Antibody substitutions against a Paenibacillus DUF2642 protein

The target is a DUF2642 domain-containing protein from Paenibacillus, possibly just one domain of it. The site lies mostly on its beta strands and their connecting loops, which offer charged side chains, hydrophobic patches and exposed backbone.

Target sequence: MIEELRIAAMYHQRVILTLQDGDLITGVVEMSTDPTRVKIRCIDGLVWVPYEDIVNVNRLITLH

The binder is an antibody Fv with a heavy chain (HC) and a light chain (LC), each numbered sequentially.

Starting design: VH: QVQLVQSGAEVKKPGSSVKVSCKASGGDFKEGVLHWVRQAPGQGLEWMGEILLRKGRTDYNQRFKGRVTITADESTSTAYMELSSLRSEDTAVYYCAREVYNDDAFLIDIWGQGTLVTVSS VL: DIVMTQTPLSLSVTPGQPASISCRSSQSLLNSNGINDLHWYLQKPGQSPQLLIYEGSNRFSGVPDRFSGSGSGTDFTLKISRVEAEDVGVYYCMQDFQLPYTFGQGTKLEIK

Backbone model:
């Protein structure tokens, strides 16, 4: 799961995060030095998601 | 055009709580992130926390050790910051500020006028 | 917490002369998208802060072109090419690279 987020950040890919409560967060991943959460640039703003709240990561890959 | 109007100045005793309001007008209240930032007299700016308005998610500066609670009421387009167990060093101007999408970035560019909270015996 | 250190803390400038303010962060603010999460604010006397420069070097809408930002990573500079009377106030750098957001101590600009 964290590895999927690192890949998304490295390749500037958008992700869909599924949280433990069933909520979805869509945006661009940014990795920081915070060991407990990931930063997502969402349509709503900058969002900070604890890794422990994430149950699934879907990377949205642009085909060329 | 979004504007933020805050509640008036307050004088509080140590050990009490204060709840500052921040009413938004213009734009869509549910869009963006609302931040709270304070400034002690003659001092710099200190970030206290935020609320993601659409989802109600909050994050706090752990410096405040759980004394801060940020809430929002969509029906009145008003956000609140409550600071409990007040001390004299909590004397400050408290600002609300809104993070909005502009120039391909999410920027904190809209600020309330500030609310002076004085904590004294 | 990311510590933001500004120099100088106070600056007295003759109108029409340049000014330069430095901000140094305790760690790099260059995010994985190649953007510096560093912003500059001006707080004029008796007013709320206002955004001047975002992401290191971009002028916010309505900000005069005599203001410019530069730098990357840990070292950032705000420059005013020709100081005017309306530029008086306290300048703050701020980072949103990670929580908690932190500000520099401020640089007070005065007219000589």
């Amino acid at each position: 799961m964290i590895e999927e987020l690192r890949i998304a950040a490295m390749y500037h890919q958008r992700v869909i995060l599924t949280l433990q409560d069933g909520d979805l967060i869509t945006g661009v991943v940014e990795m920081s030095t915070d060991p407990t959460r990931v930063k997502i640039r969402c349509i709503d703003g900058l969002v900070w998601v604890p890794y422990e709240d994430i149950v699934n990561v879907n990377r949205l890959i642009t085909l060329h | 055009q979004v504007q933020l109007v805050q509640s008036g100045a307050e004088v509080k005793k140590p050990g009490s709580s204060v709840k500052v309001s921040c009413k938004a007008s213009g734009g869509d209240f549910k869009e963006g992130v609302l931040h709270w930032v304070r400034q002690a007299p003659g001092q710099g700016l200190e970030w206290m926390g935020e609320i993601l308005l659409r989802k109600g998610r909050t994050d706090y500066n752990q410096r405040f050790k759980g004394r801060v609670t940020i809430t929002a009421d969509e029906s009145t387009s008003t956000a609140y910051m409550e600071l409990s167990s007040l001390r004299s060093e909590d004397t400050a101007v408290y600002y609300c500020a809104r993070e909005v999408y502009n120039d391909d970035a999410f920027l904190i560019d809209i600020w309330g006028q500030g609310t002076l909270v004085t904590v004294s015996s | 917490d990311i510590v933001m250190t500004q120099t100088p803390l106070s600056l007295s400038v003759t109108p029409g002369q340049p000014a330069s303010i430095s901000c140094r962060s305790s760690q790099s603010l260059l995010n994985s998208n190649g953007i510096n999460d560093l912003h500059w604010y001006l707080q004029k006397p008796g007013q709320s802060p206002q955004l001047l420069i975002y992401e290191g070097s971009n002028r916010f809408s309505g900000v005069p072109d005599r203001f410019s930002g530069s730098g990357s990573g840990t070292d950032f500079t705000l420059k005013i090419s020709r100081v005017e009377a309306e530029d008086v106030g306290v300048y703050y750098c701020m980072q949103d690279f990670q929580l908690p957001y932190t500000f520099g101590q401020g640089t007070k600009l005065e007219i000589k």

At the outset, the HC meets target D23 and I25 and the stretch from C42 to W48, where the chain turns through I43 and D44. The LC lies against target E30 to D34, the basic pair K39 and R41, and W48. Each variant is made from the best design so far, called the baseline, and compared with it. All structures here are generated by a model, and the effects on binding are predicted from them, not measured.

The first variant combines LC F97->R and LC Y101->I, and it is predicted to bind worse than the start. In the baseline, these aromatic residues of CDR-L3 rest against target S32 and W48, respectively. The variant cannot be placed reliably, so its new contacts are unknown. Lost ring packing is a plausible cost, but neither substitution can be singled out.

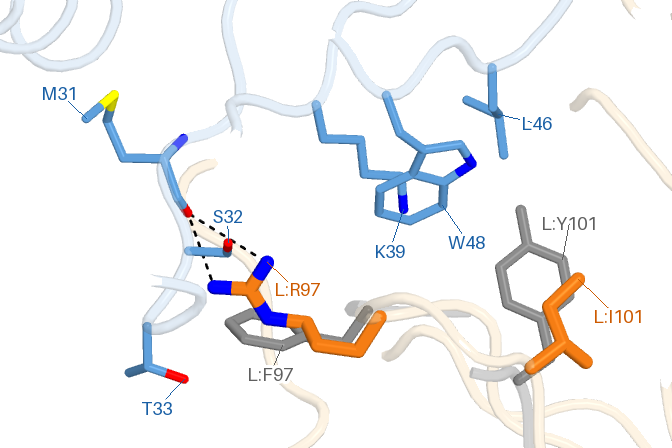
LC F97->R and LC Y101->I near target S32, K39 and W48, with old side chains in gray, new ones in orange and target residues in blue. Throughout, dashed lines are the polar contacts of just the one model drawn; the text counts only contacts that most of the models share.

HC V33->I with HC F106->S comes out ahead in the prediction. In CDR-H1, valine only grazes target D44, G45 and L46, whereas the longer isoleucine settles against them. In CDR-H3, serine gives up the phenylalanine's contacts with target C42, I43 and G45 but keeps L46. Hydrogen bonds also appear from the HC G32 backbone to target D44 and from LC Y101 to target W48. Redistributing bulk may let the target's turn seat better. Both substitutions enter the baseline.

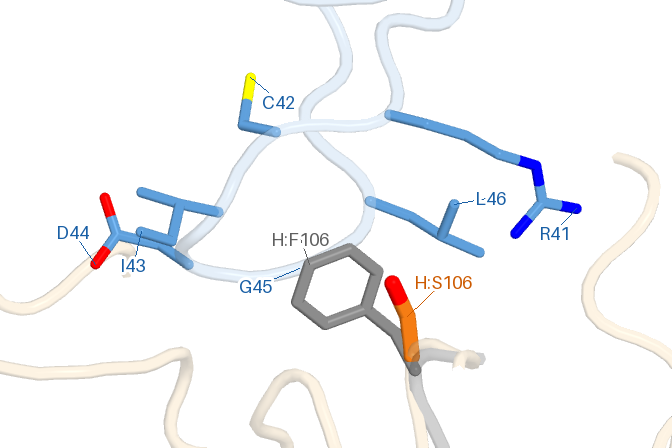
HC F106->S beside target R41 through L46.

Next come HC K55->N and HC E99->T, which make the design more likely to bind, by the model. In CDR-H2, lysine's salt bridge to target D23 and hydrogen bond to the L24 backbone give way to an asparagine hydrogen bond with D23. Neighbouring HC R54 takes over both of the lysine's bonds. In CDR-H3, glutamate touches target G45 and bonds to the L46 backbone, while threonine bonds to the D44 backbone. Removing a negative charge near target D44 may help, although the pairing leaves that unproven. HC R54 loses its packing against target D44, and LC Q27 and Q98 let go of target T33 and W48, respectively. Both substitutions are carried forward.

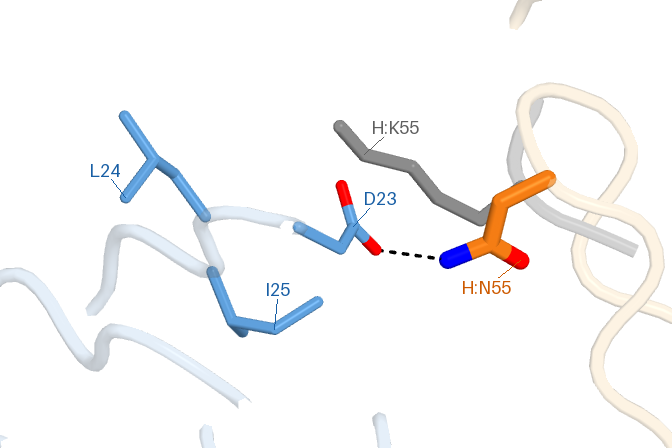
HC K55->N beside target D23, L24 and I25.

With HC I33->K and LC Q98->L, the design comes out behind in the prediction. Lysine touches target L46 and bonds to its backbone, but isoleucine's contacts with D44 and G45 disappear, as does the HC G32 bond to target D44. In CDR-L3, leucine trades glutamine's hydrogen bond to target T33 for packing against D34. A looser hold on the turn could explain the result, as could the lost LC bond.

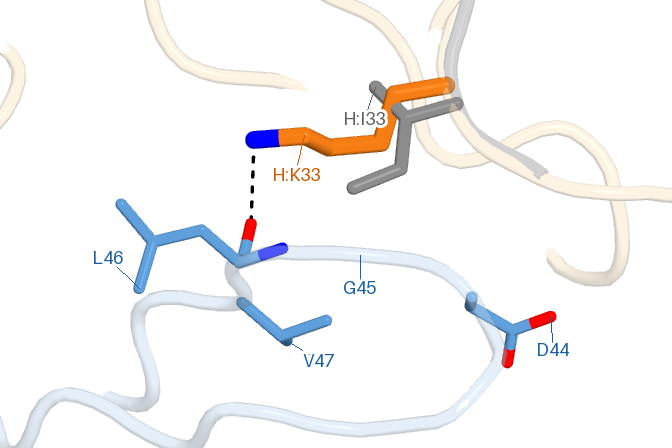
HC I33->K beside target D44 through V47.

LC F60->A, made alone, is predicted to bind better. Neither side chain at this CDR-L2 position makes a lasting contact with the target. Elsewhere, HC S106 gains a hydrogen bond to the target D44 backbone. The effect is presumably indirect, and the contacts do not show how it arises. The alanine joins the baseline.

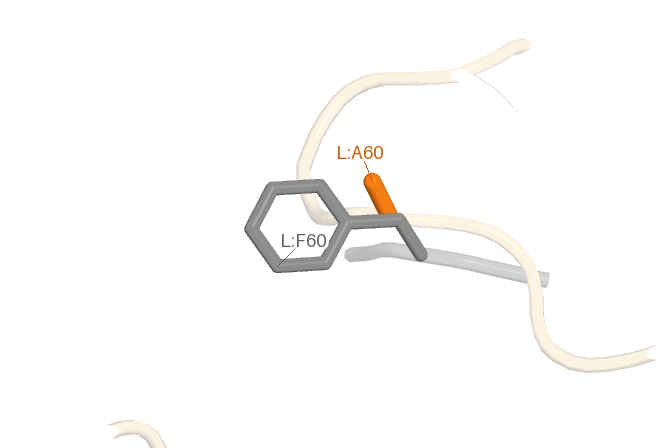
LC F60->A, with no target residue close enough to be drawn.

HC N55->K and HC S106->F restore two starting residues, and the variant is far less likely to bind, by the model. Lysine reclaims target D23 and the L24 backbone at the expense of HC R54. Phenylalanine spreads across target R41 to G45, but serine's hydrogen bonds to the I43 and D44 backbone are gone, and HC I33 no longer rests on target D44. Broader packing apparently cannot replace that polar fit, though the loss cannot be divided between the two substitutions.

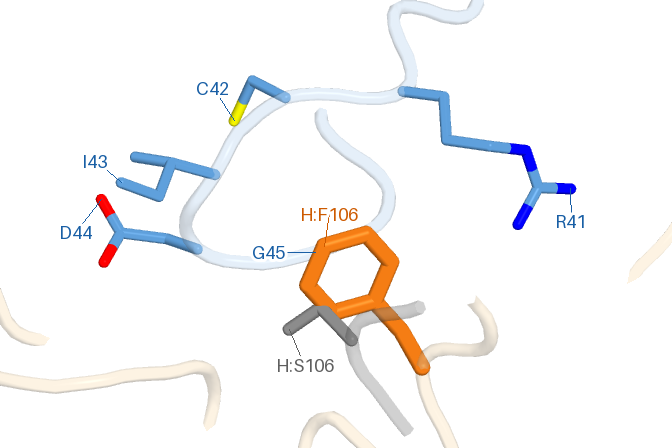
HC S106->F beside target R41 through G45.

In CDR-L1, LC S32->N with LC D37->W is predicted to bind much worse. The baseline serine lies against target M31 and makes hydrogen bonds involving H12 and the M31 backbone. The aspartate forms salt bridges with target K39 and R41, despite sitting near the like-charged E30. The model finds no dependable arrangement for the variant. Putting a bulky neutral ring in place of that acid is a likely problem, but the asparagine may contribute.

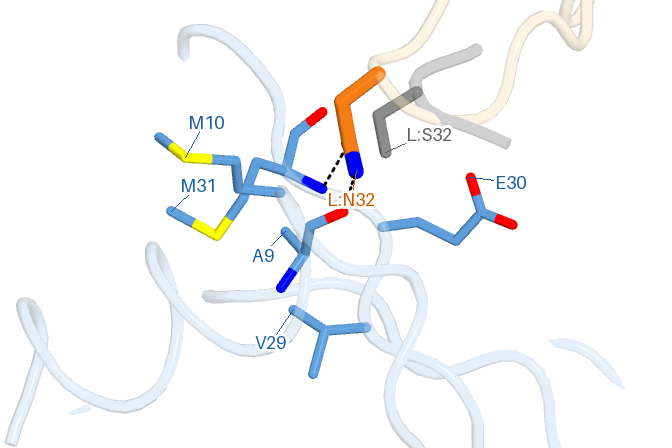
LC S32->N near target A9, M10 and V29 through M31.

HC K30->R leaves the prediction about level. The CDR-H1 lysine has no persistent target contact, and arginine only brushes target D44. Exchanging positive side chains at the rim seems to offer little, and the baseline keeps lysine.

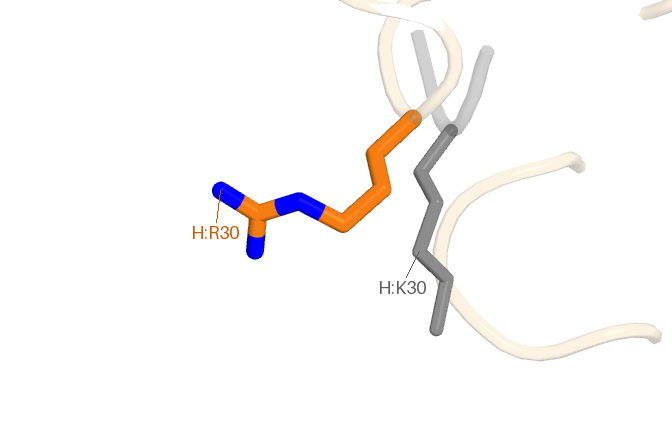
HC K30->R, with no target residue near enough to show.

The pair HC R57->L and LC Y101->L comes out behind in the prediction. The CDR-H2 arginine lies against target L19 and forms salt bridges with D21 and D53, whereas leucine merely skims V47, W48 and D53. On the LC, tyrosine both packs and hydrogen bonds with target W48, which leucine hardly reaches. HC I33 also loses target L46. Each leucine removes polar bonding without supplying close packing, so either could be responsible.

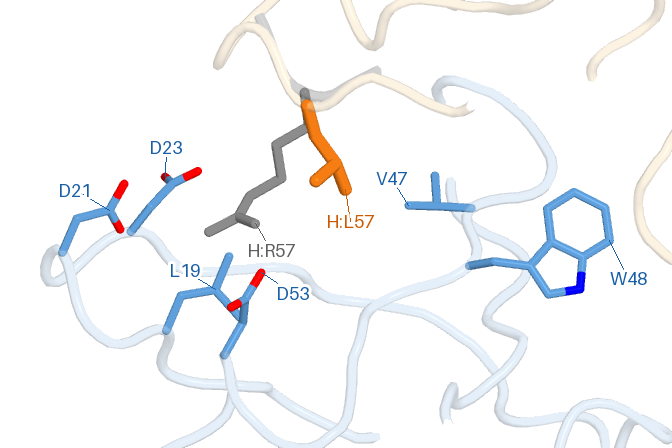
HC R57->L among target L19, D21, D23, V47, W48 and D53.

Combining HC I33->S with HC S106->T gives a design predicted to bind far worse. Serine at HC 33 makes a backbone-to-backbone bond with target D44 but lacks isoleucine's packing along D44 to L46. Threonine at HC 106 touches target G45 and shifts the hydrogen bonds from the I43 and D44 backbone to that of C42 and I43. Lost hydrophobic coverage, the shifted bonds or both may be to blame. New contacts from HC R57 to target D23 and HC D59 to target W48 do not make up the difference.

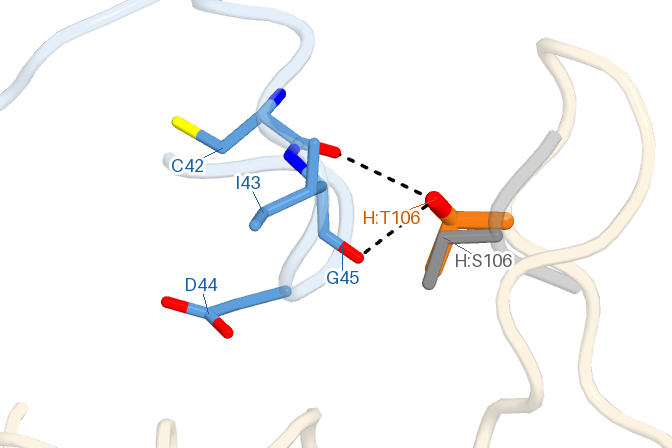
HC S106->T beside target C42 through G45.

LC S32->T makes no appreciable difference to the prediction. Serine's bonds with target H12 and M31 give way to glancing contacts with A9, H12 and V29 to M31. Those bonds therefore seem dispensable, which points toward LC D37->W as the larger problem in the earlier pair, although threonine is not asparagine. Serine stays.

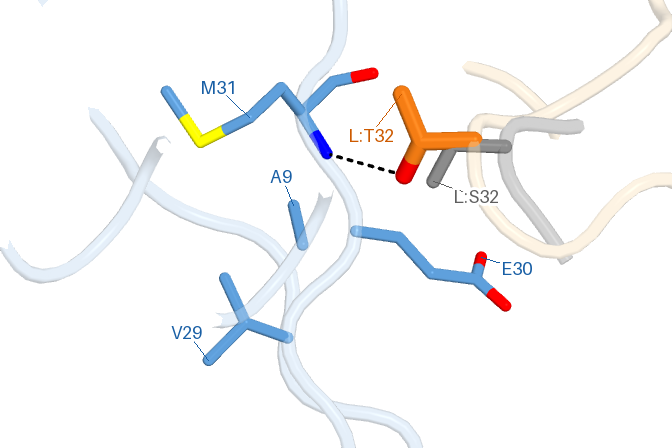
LC S32->T near target A9 and V29 through M31.

HC R54->S with LC N31->P is predicted to bind about as well as the baseline. Arginine's salt bridges to target D23 and D44 and its bond to the L24 backbone shrink to a faint touch on D44. In CDR-L1, proline only grazes target E30, where asparagine packs and hydrogen bonds, and LC S32 and N33 lose bonds to target M31 and H12. The contacts do not explain why this costs so little. Neither substitution is kept.

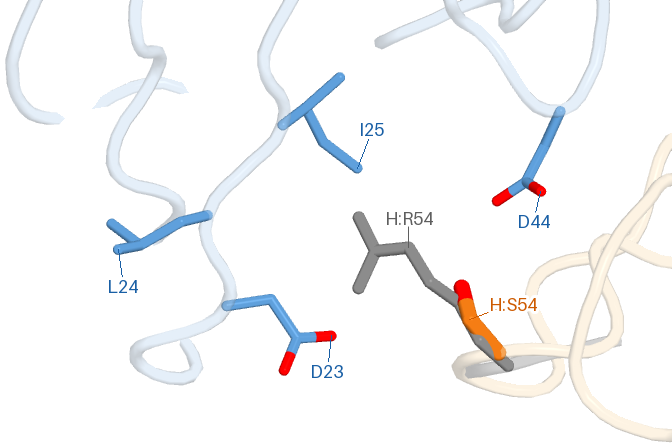
HC R54->S near target D23, L24, I25 and D44.

On its own, HC S106->Q is less likely to bind, by the model. Serine bonds to the target I43 and D44 backbone, while glutamine finds no stable partner. HC G32 and T99 lose their bonds to target D44 as well. This suggests that polarity is not enough here, and that the side chain must also be short enough to fit beside the turn. The baseline keeps serine.

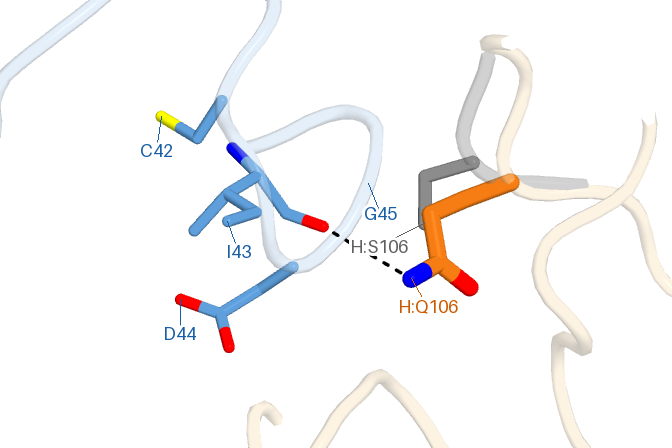
HC S106->Q beside target C42 through G45.

HC L52->F comes out far behind in the prediction. Both side chains sit against target D44 and V47 from CDR-H2, and the variant even gains a salt bridge from LC E55 to target R41. The contacts do not account for the drop, though the larger, rigid ring may fit this space poorly.

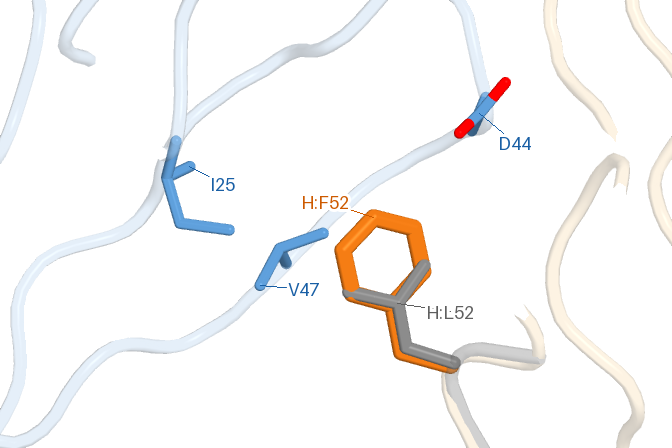
HC L52->F near target I25, D44 and V47.

With LC Q98->N, predicted binding is essentially unchanged. The shorter amide keeps glutamine's hydrogen bond to target T33 and adds one to target S32. Either amide seems to suit this polar loop, and glutamine remains.

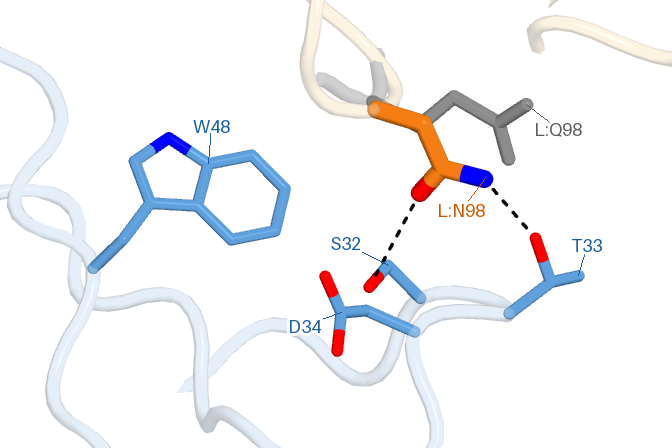
LC Q98->N near target S32, T33, D34 and W48.

The best design overall carries HC V33->I, K55->N, E99->T and F106->S, together with LC F60->A. It is predicted to bind far better than the start, and its interface is modelled with confidence.

Final design: VH: QVQLVQSGAEVKKPGSSVKVSCKASGGDFKEGILHWVRQAPGQGLEWMGEILLRNGRTDYNQRFKGRVTITADESTSTAYMELSSLRSEDTAVYYCARTVYNDDASLIDIWGQGTLVTVSS VL: DIVMTQTPLSLSVTPGQPASISCRSSQSLLNSNGINDLHWYLQKPGQSPQLLIYEGSNRASGVPDRFSGSGSGTDFTLKISRVEAEDVGVYYCMQDFQLPYTFGQGTKLEIK

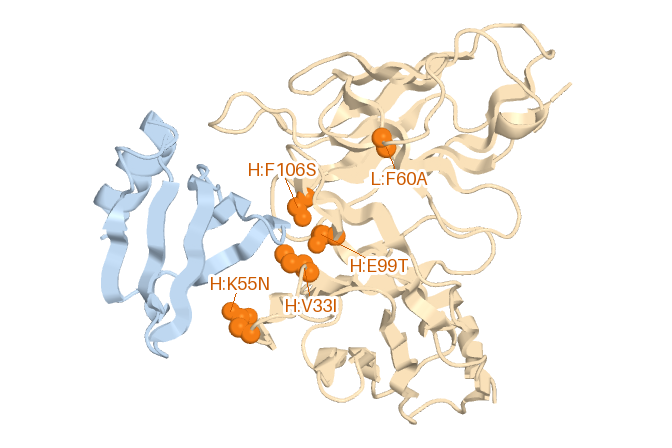
The final complex, with the target in pale blue, the binder in pale orange and side chains that differ from the start as orange spheres.

The predictions favor a close fit around target I43 to V47. That means isoleucine at HC 33, leucine rather than phenylalanine at HC 52, and small hydroxyl side chains that bond to the target backbone, threonine at HC 99 and serine at HC 106. The evidence is most direct for HC 52 and 106, since HC 33 and 99 change only in pairs. Facing target D21, D23 and D53, the favored combination is asparagine at HC 55 and arginine at HC 57.

On the LC, the predictions favor an acid at 37 facing target K39 and R41 and tyrosine at 101 against target W48, both inferred from paired substitutions, along with alanine at 60 away from the contact surface. HC 30 and 54 and LC 31, 32 and 98 tolerate at least some change. The things to avoid are extra bulk at HC 52 or 106, a small polar or charged residue at HC 33, and hydrophobic replacements that remove the polar bonds of HC 57, LC 37 or LC 101.